A β-sheet face that mixes aromatic rings with lysine and arginine poses a double problem: a binder must cover the nonpolar surface without stranding the charges beside it. Here that face belonged to a TumE family toxin-antitoxin protein from Thermodesulfobacteriales, and the binder was a nanobody. All structures and binding outcomes were computed, and none was measured.

The target sequence: MFYKLVKQFESIIKEYKIKDYVKFGTAQKLIAEIKFIDDSVLYIKEYIFTDGRRKYAFHWQNKKGQMIIRWDNSPHHSYLKTFPHHKHLGGEIQESKEIYLPEIFNFIYKRISNLKNGAET

The starting nanobody: EVQLLESGGGLVQPGGSLRLSCAASGRTIEFSDMAWFRQAPGKERELVSEIFWFGSTNYADSVKGRFTISRDNSKNTLYLQMNSLKPEDTAVYYCNADDWDVYPDSDYWGQGTLVTVSS

Computed backbone of the complex, before any changes:
Amino acid sequence: MFYKLVKQFESIIKEYKIKDYVKFGTAQKLIAEIKFIDDSVLYIKEYIFTDGRRKYAFHWQNKKGQMIIRWDNSPHHSYLKTFPHHKHLGGEIQESKEIYLPEIFNFIYKRISNLKNGAET
Amino acid sequence: EVQLLESGGGLVQPGGSLRLSCAASGRTIEFSDMAWFRQAPGKERELVSEIFWFGSTNYADSVKGRFTISRDNSKNTLYLQMNSLKPEDTAVYYCNADDWDVYPDSDYWGQGTLVTVSS
Repeated sequence: MFYKLVKQFESIIKEYKIKDYVKFGTAQKLIAEIKFIDDSVLYIKEYIFTDGRRKYAFHWQNKKGQMIIRWDNSPHHSYLKTFPHHKHLGGEIQESKEIYLPEIFNFIYKRISNLKNGAET
Repeated sequence: EVQLLESGGGLVQPGGSLRLSCAASGRTIEFSDMAWFRQAPGKERELVSEIFWFGSTNYADSVKGRFTISRDNSKNTLYLQMNSLKPEDTAVYYCNADDWDVYPDSDYWGQGTLVTVSS
């Protein structure tokens, strides 16, 4: 899955690094980072446990190290309708459905493509 | 299980410095999010600083520029360097780790170390 996504989105990827990867049956652990052509970085931590439950954090930050958006399912925001799934945007906690890497890559692709188009102004 | 042991607290005068340590055992903290929290008497526990598994850090506004969080993976230890200490920094300081290798309750807390800033 991961390397197929990197290949699919290679036009916006400058480099990537797999920090840790473990697969055992249906369970897996992935810790990776991707630097995009605008020098923004996505930090990936995704665990799938043997019972199929999933824990994730996807943290996207700009070249200055400032958070653009983060998706995670940490159980610290029980007041949200989408608990435990949420996102961090503009310093605020917002509702988010459970999200997966293909959707994250597509979101980032759209943002980077829009910035390239807007940068001509 | 991850076990967290804080040390380095004590009594210090305003303007002084302390370095807190949080030694982790049982598992490596290399891929954990870690944080320092504090709780003053009669107040709720509040976030002081955090360090993500990828090295980026956050600080509460009240400590920015005075406190520095760091991690030494070779010693499996988290640090908090506290400079220019003020009386309002008086609290019990807690180490926190979010270690995902333990399903699904991955939050670990130390027992705390007391920091008292008074003249």

Numbering ran sequentially along each chain, not by an antibody scheme. Every mutation was made in the nanobody, on the best design so far, called the incumbent.

The first mutant, F52Y, altered a CDR2 phenylalanine that rested against target R70. The model suggested that it left affinity higher than before, and it became the incumbent. Y52 kept R70 and also reached target H59, while binder W53 shifted toward target K19 and I31, and binder D99 gained a backbone hydrogen bond to target K55. The hydroxyl probably suited this polar patch while preserving the ring's packing.

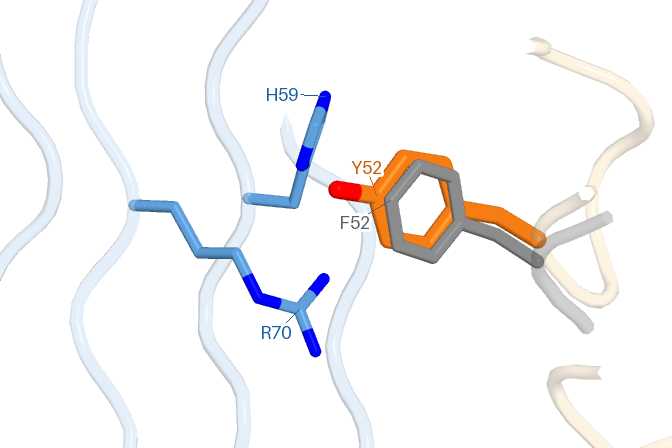
F52Y beside target H59 and R70, with the old side chain gray, the new one orange and target residues blue. The close-ups each come from a single predicted structure, whose polar contacts are dashed; a bond that most other predictions lack is treated as absent in the text.

S32W+D98L changed a CDR1 serine that grazed target K45 and a CDR3 aspartate that formed a salt bridge with it. Predicted binding was reduced, and the incumbent stayed. Neither new side chain found a steady partner, and backbone hydrogen bonds to target K55 disappeared. Losing the charge pair was a plausible cause, although the tryptophan may have contributed.

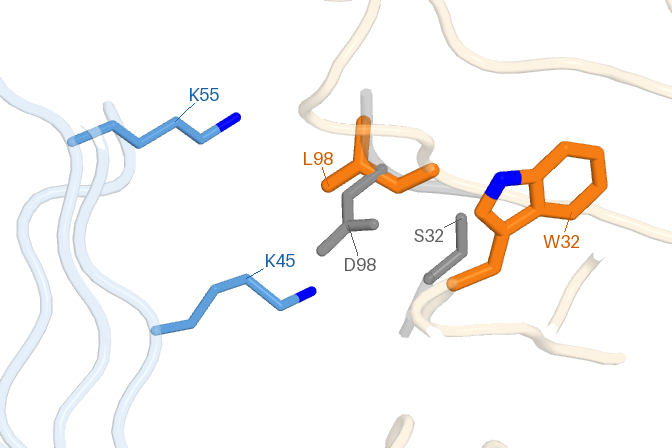
D98L and S32W with target K45 and K55.

D99N+Y103K+S106L lay wholly in CDR3. D99 had bonded to target K55 through the backbone, Y103 had leaned on target F49, R53 and K55, and S106 had lacked a steady partner. Predicted binding moved in neither direction, so nothing was kept. N99 preserved the bond, while K103 and L106 made no lasting contact. New links from binder V102 and D105 to target R53 may have compensated.

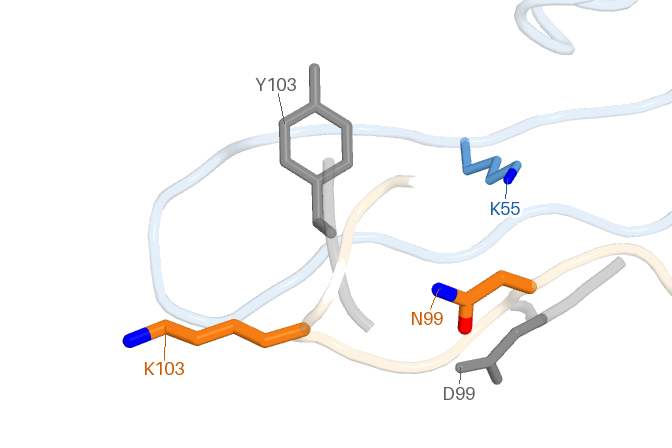
Y103K and D99N with target K55, the old binder overlaid on the new pose.

F31W+F54I+D101W spanned all three loops. F31 had touched target K19, I31 and K45, F54 had lain against target Y43 and H59, and D101 had only skimmed the surface. The combination was predicted to weaken binding greatly and was dropped. No reliable pose emerged, so crowding at position 31 or loss of the ring at 54 remained conjecture.

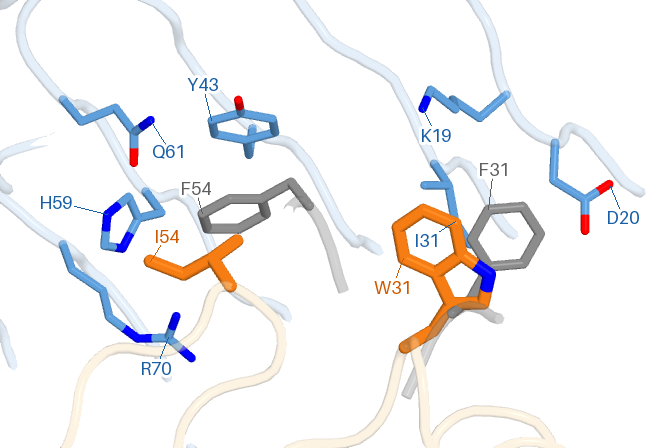
F31W and F54I among target K19, I31, Y43 and H59.

Y52K+S106G replaced the tyrosine lying against target H59 and R70, along with the unengaged CDR3 serine. The model put affinity far below the incumbent's and could not place the mutant with confidence. Lysine beside R70 would be expected to meet repulsion, though glycine might also have loosened CDR3.

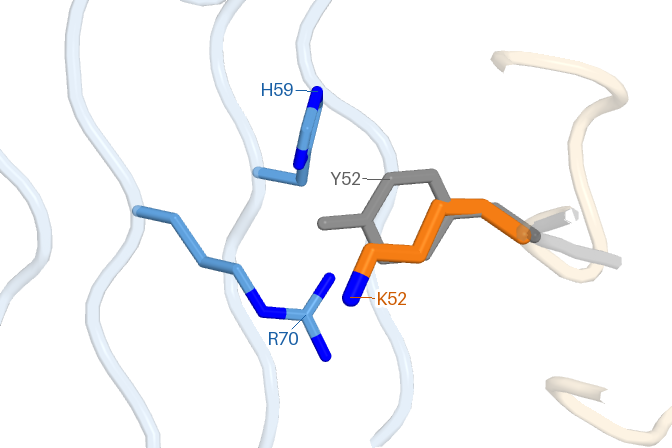
Y52K overlaid on the earlier pose, beside target H59 and R70.

F31L+Y103D exchanged two rings, the first seated on target K19 and I31, the second on target F49, R53 and K55. Predicted binding was essentially unchanged, and the incumbent remained. L31 retained I31 and a backbone hydrogen bond to target K45. D103 merely brushed F49, but binder P104 moved onto F49 and R53, suggesting that a neighbor could stand in for the missing ring.

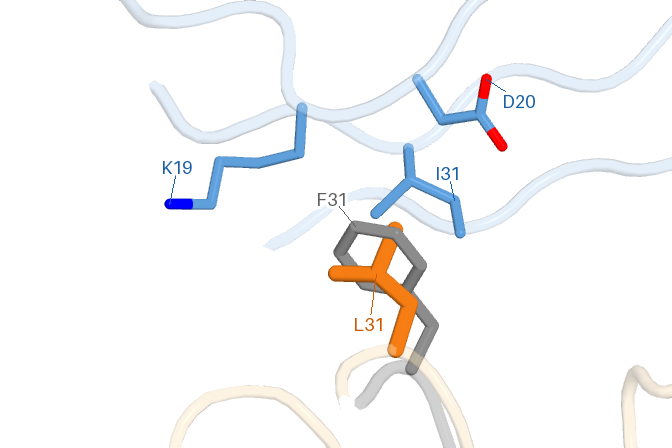
F31L with target K19, D20 and I31.

S106L was then tried alone, at a position with no steady target contact. The predicted direction of binding was downward, and it was not kept. Leucine found no partner either. Binder P104 gained target F49, but binder V102 and Y103 lost their hold on target K55. The cost seemed to come indirectly through loop shape, and the accompanying mutations may have masked it earlier.

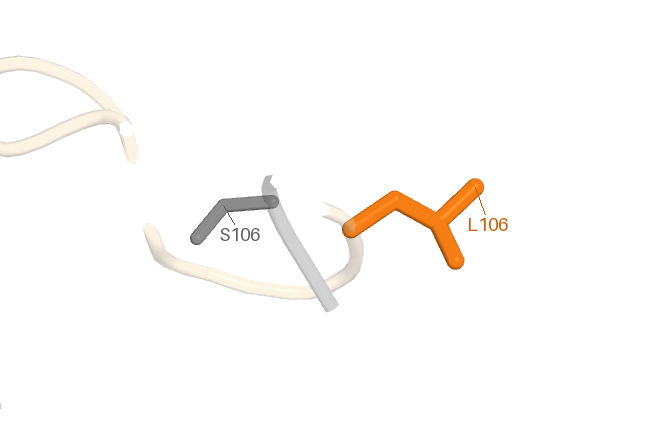
S106L, the old binder overlaid on the new pose, with no target residue near enough to draw.

W100F+Y103F altered two CDR3 aromatics. W100 had nestled among target K45, Y47, K55, Y56 and A57, and Y103 against target F49, R53 and K55. The pair was predicted to weaken binding severely and was discarded. With no dependable pose, the cause was uncertain, but phenylalanine offered less surface than tryptophan and no hydrogen-bonding group at either position.

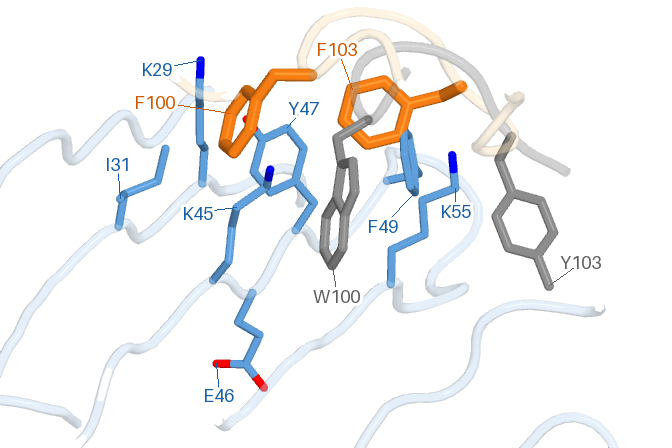
W100F and Y103F overlaid on the earlier pose, near target K45, Y47, F49 and K55.

S32K+D99N changed the serine at the fringe of target K45 and the aspartate with a backbone bond to target K55. The model suggested higher affinity than before, and both mutations passed into the incumbent. K32 still only grazed K45, N99 kept the bond, and binder V102 lost its own bond to K55. These contacts did not explain the gain.

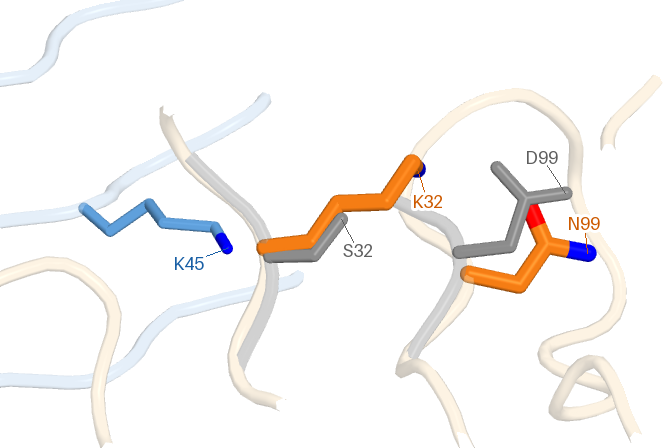
D99N and S32K with target K45.

Y52R+D98Y removed both the ring against target H59 and R70 and the salt bridge to target K45. Predicted binding was sharply reduced, leaving the incumbent in place. The pose shifted, with R52 close to the like charge of R70 and Y98 on target H76. Binder D33 lost its salt bridge to R70. Repulsion and broken charge pairs probably acted together.

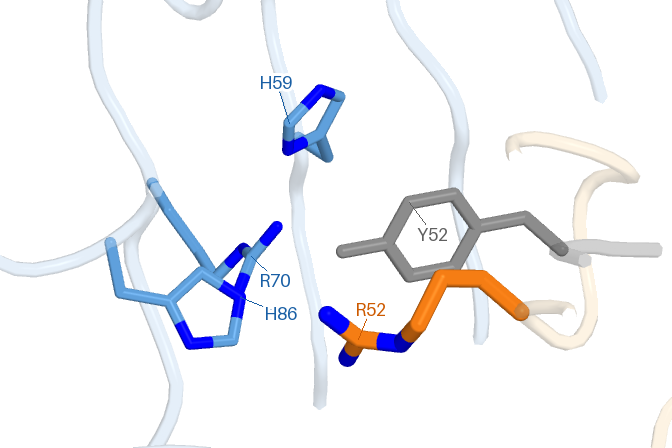
Y52R with target H59, R70 and H86.

In W53Y+S56R+Y103F, the tryptophan of CDR2 had covered target K19, I31 and Y43, the serine had hydrogen-bonded to target Q61, and the tyrosine had met target F49 and R53. Predicted binding went steeply downward, and the mutant was set aside. It docked differently, with Y53 near target Y47 and F49, R56 on target F24 and F103 on target H59. The altered CDR2 apparently no longer fitted its original seat.

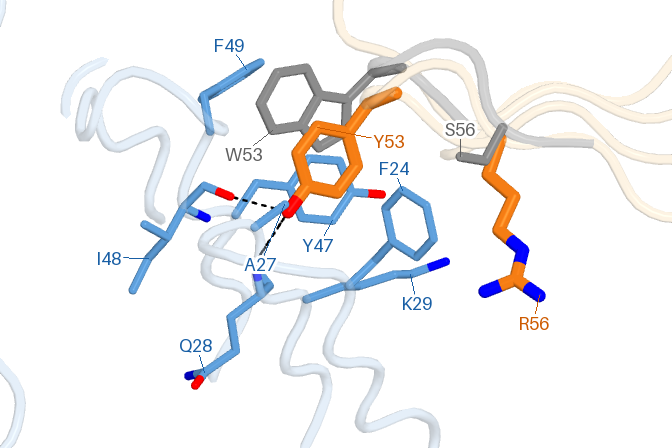
W53Y and S56R near target F24, K29, Y47 and F49, the old binder overlaid on the new pose.

F54W+D98V+Y103T changed the ring on target Y43 and H59, the acid paired with target K45, and the ring on target F49 and R53. It was predicted to bind far more weakly than the incumbent. No convincing pose was found, though extra bulk at position 54 and the missing charge at 98 were both plausible causes.

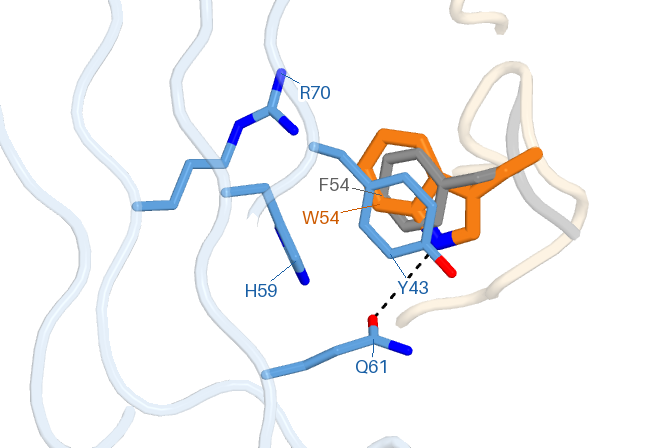
F54W with target Y43, H59, Q61 and R70.

S56D+Y103M+D107Q replaced the serine bonded to target Q61, the tyrosine on target F49 and R53, and a CDR3 aspartate that brushed target H76. The model suggested much lower affinity, and the incumbent stood. The complex was too uncertain for its contacts to supply a reason.

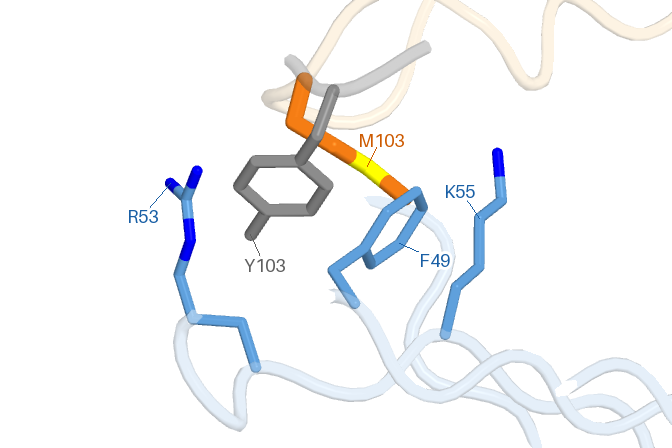
Y103M overlaid on the earlier pose, near target F49, R53 and K55.

S56T+W100Y+Y103K revisited the partner of target Q61, the tryptophan seated among target K45, Y47 and K55, and the tyrosine on target F49 and R53. Predicted binding improved, and this mutant became the incumbent. T56 held the Q61 bond. Y100 kept the tryptophan's packing partners and added a hydrogen bond to target D72. K103 lay along F49, paired with target D51 and made a backbone bond to K55, while binder D33 gained a salt bridge to K45. Adding polar partners while retaining packing probably helped, although no single mutation could be credited.

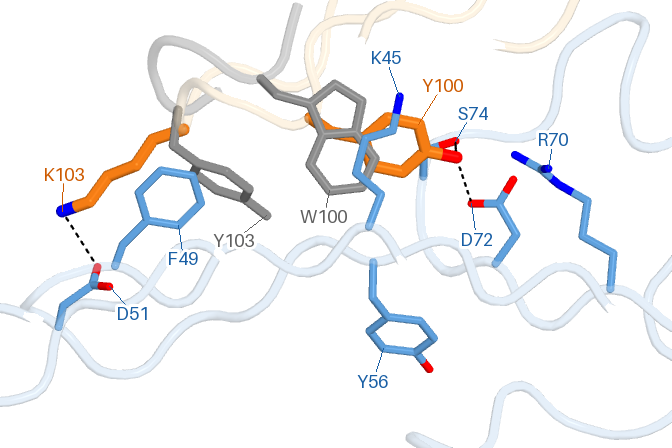
W100Y and Y103K with target K45, F49, D51 and D72.

Y52S+W53F+Y100F trimmed three aromatics: Y52 on target H59 and R70, W53 on target K19, I31, Y43 and K45, and Y100, bonded to target D72. Predicted binding fell far below the incumbent's, and no trustworthy pose remained. Lost CDR2 packing and the missing hydroxyl at position 100 could each have mattered.

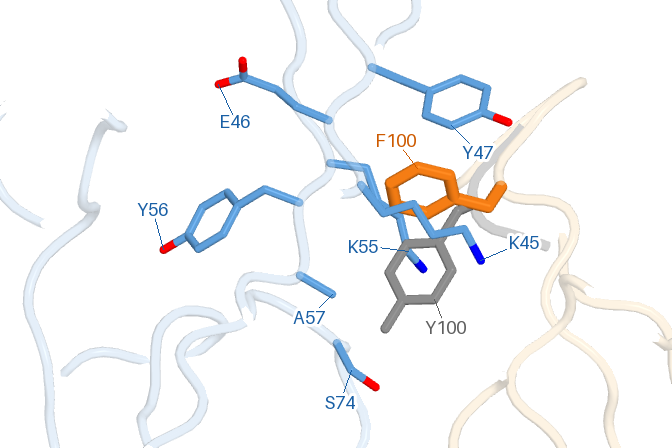
Y100F among target K45, Y47, K55, Y56 and A57.

T56Q+K103H changed the threonine bonded to target Q61 and the lysine engaging target F49, D51 and K55. It was predicted to weaken binding greatly and was not retained. Q56 bonded instead to the backbone of target G65, H103 had no steady partner, and binder N99 lost its bond to K55. Histidine, shorter and mostly neutral, was probably a poor partner for D51, though the longer glutamine may have shared the blame.

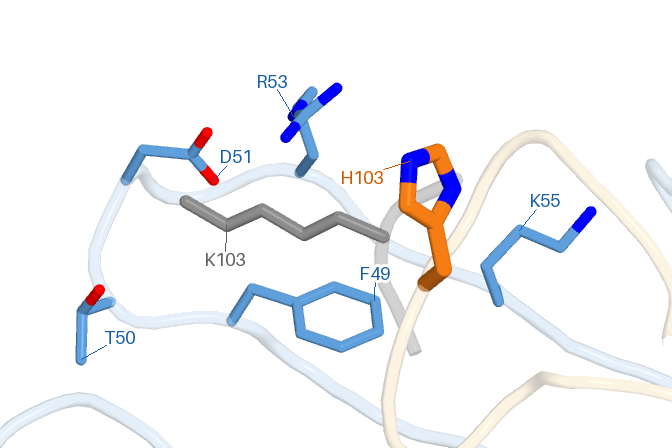
K103H with target F49, D51, R53 and K55.

F54E+D101K put an acid in place of the ring on target Y43 and H59, and reversed the charge of a residue resting on target Y47. The model indicated far lower affinity than the incumbent's and gave no settled pose. Burying a carboxylate would probably be costly, as might bringing lysine toward an already basic surface.

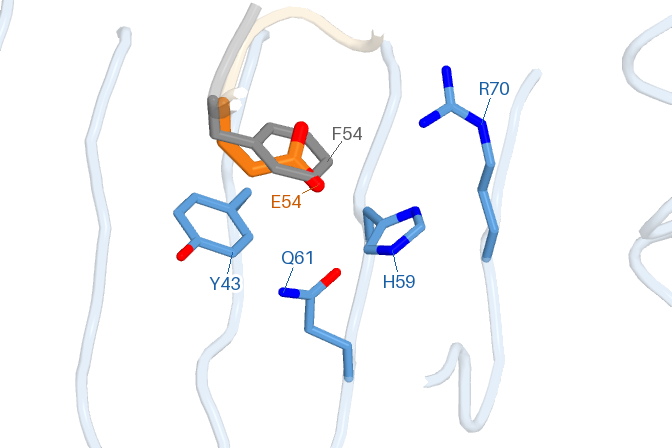
F54E overlaid on the earlier pose, near target Y43, H59, Q61 and R70.

D98W changed only the aspartate paired with target K45. Predicted binding was greatly reduced, and the mutation was rejected. Tryptophan spread across target K55, Y56, N73, S74 and P75, but the pose shifted and binder D33 also lost its salt bridge to K45. The added packing apparently could not replace a small, well-placed negative charge.

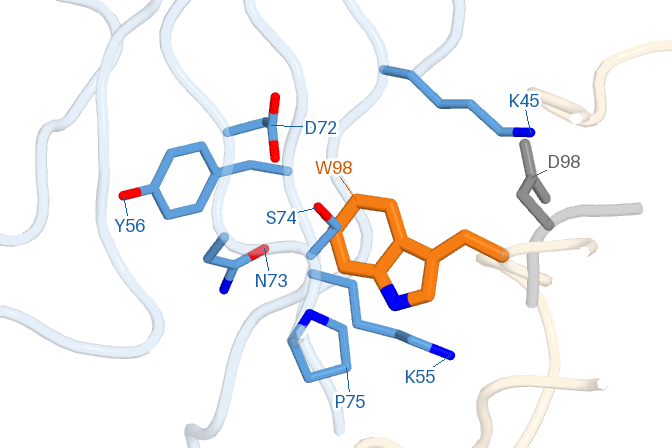
D98W with target K45, K55, Y56, N73, S74 and P75.

The best design overall carried S32K+F52Y+S56T+D99N+W100Y+Y103K. It was predicted to bind far better than the starting nanobody, with a confidently modelled interface.

Its sequence: EVQLLESGGGLVQPGGSLRLSCAASGRTIEFKDMAWFRQAPGKERELVSEIYWFGTTNYADSVKGRFTISRDNSKNTLYLQMNSLKPEDTAVYYCNADNYDVKPDSDYWGQGTLVTVSS

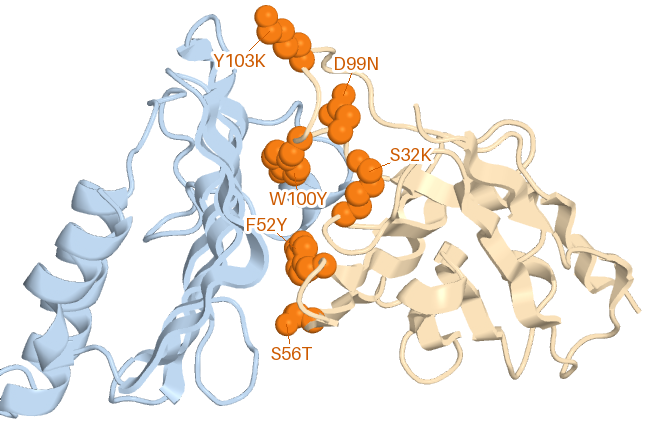
The final complex, with the target pale blue, the binder pale orange and side chains that differ from the start as orange spheres.

The predictions favored an aromatic core bordered by matched charges. In CDR2, that meant Y52 against target H59 and R70, W53 over target K19, I31 and Y43, and F54 against target Y43 and H59, with a small hydroxyl side chain at position 56 for target Q61. In CDR3, they favored a ring with a hydrogen-bond donor at position 100, where tyrosine reached target D72, and a loop shape that allowed backbone bonds to target K55. Binder D33 and D98 answered target K45, with D33 also serving target R70. Positions 31 and 103 appeared more tolerant, although the best design used lysine at 103 to reach target D51.

The predictions disfavored bulky or nonpolar replacements for D98 and, on its own, leucine at 106. On the less direct evidence of combined mutations, they also disfavored a positive charge at 52, phenylalanine at 100, and shrinking or removing the CDR2 rings.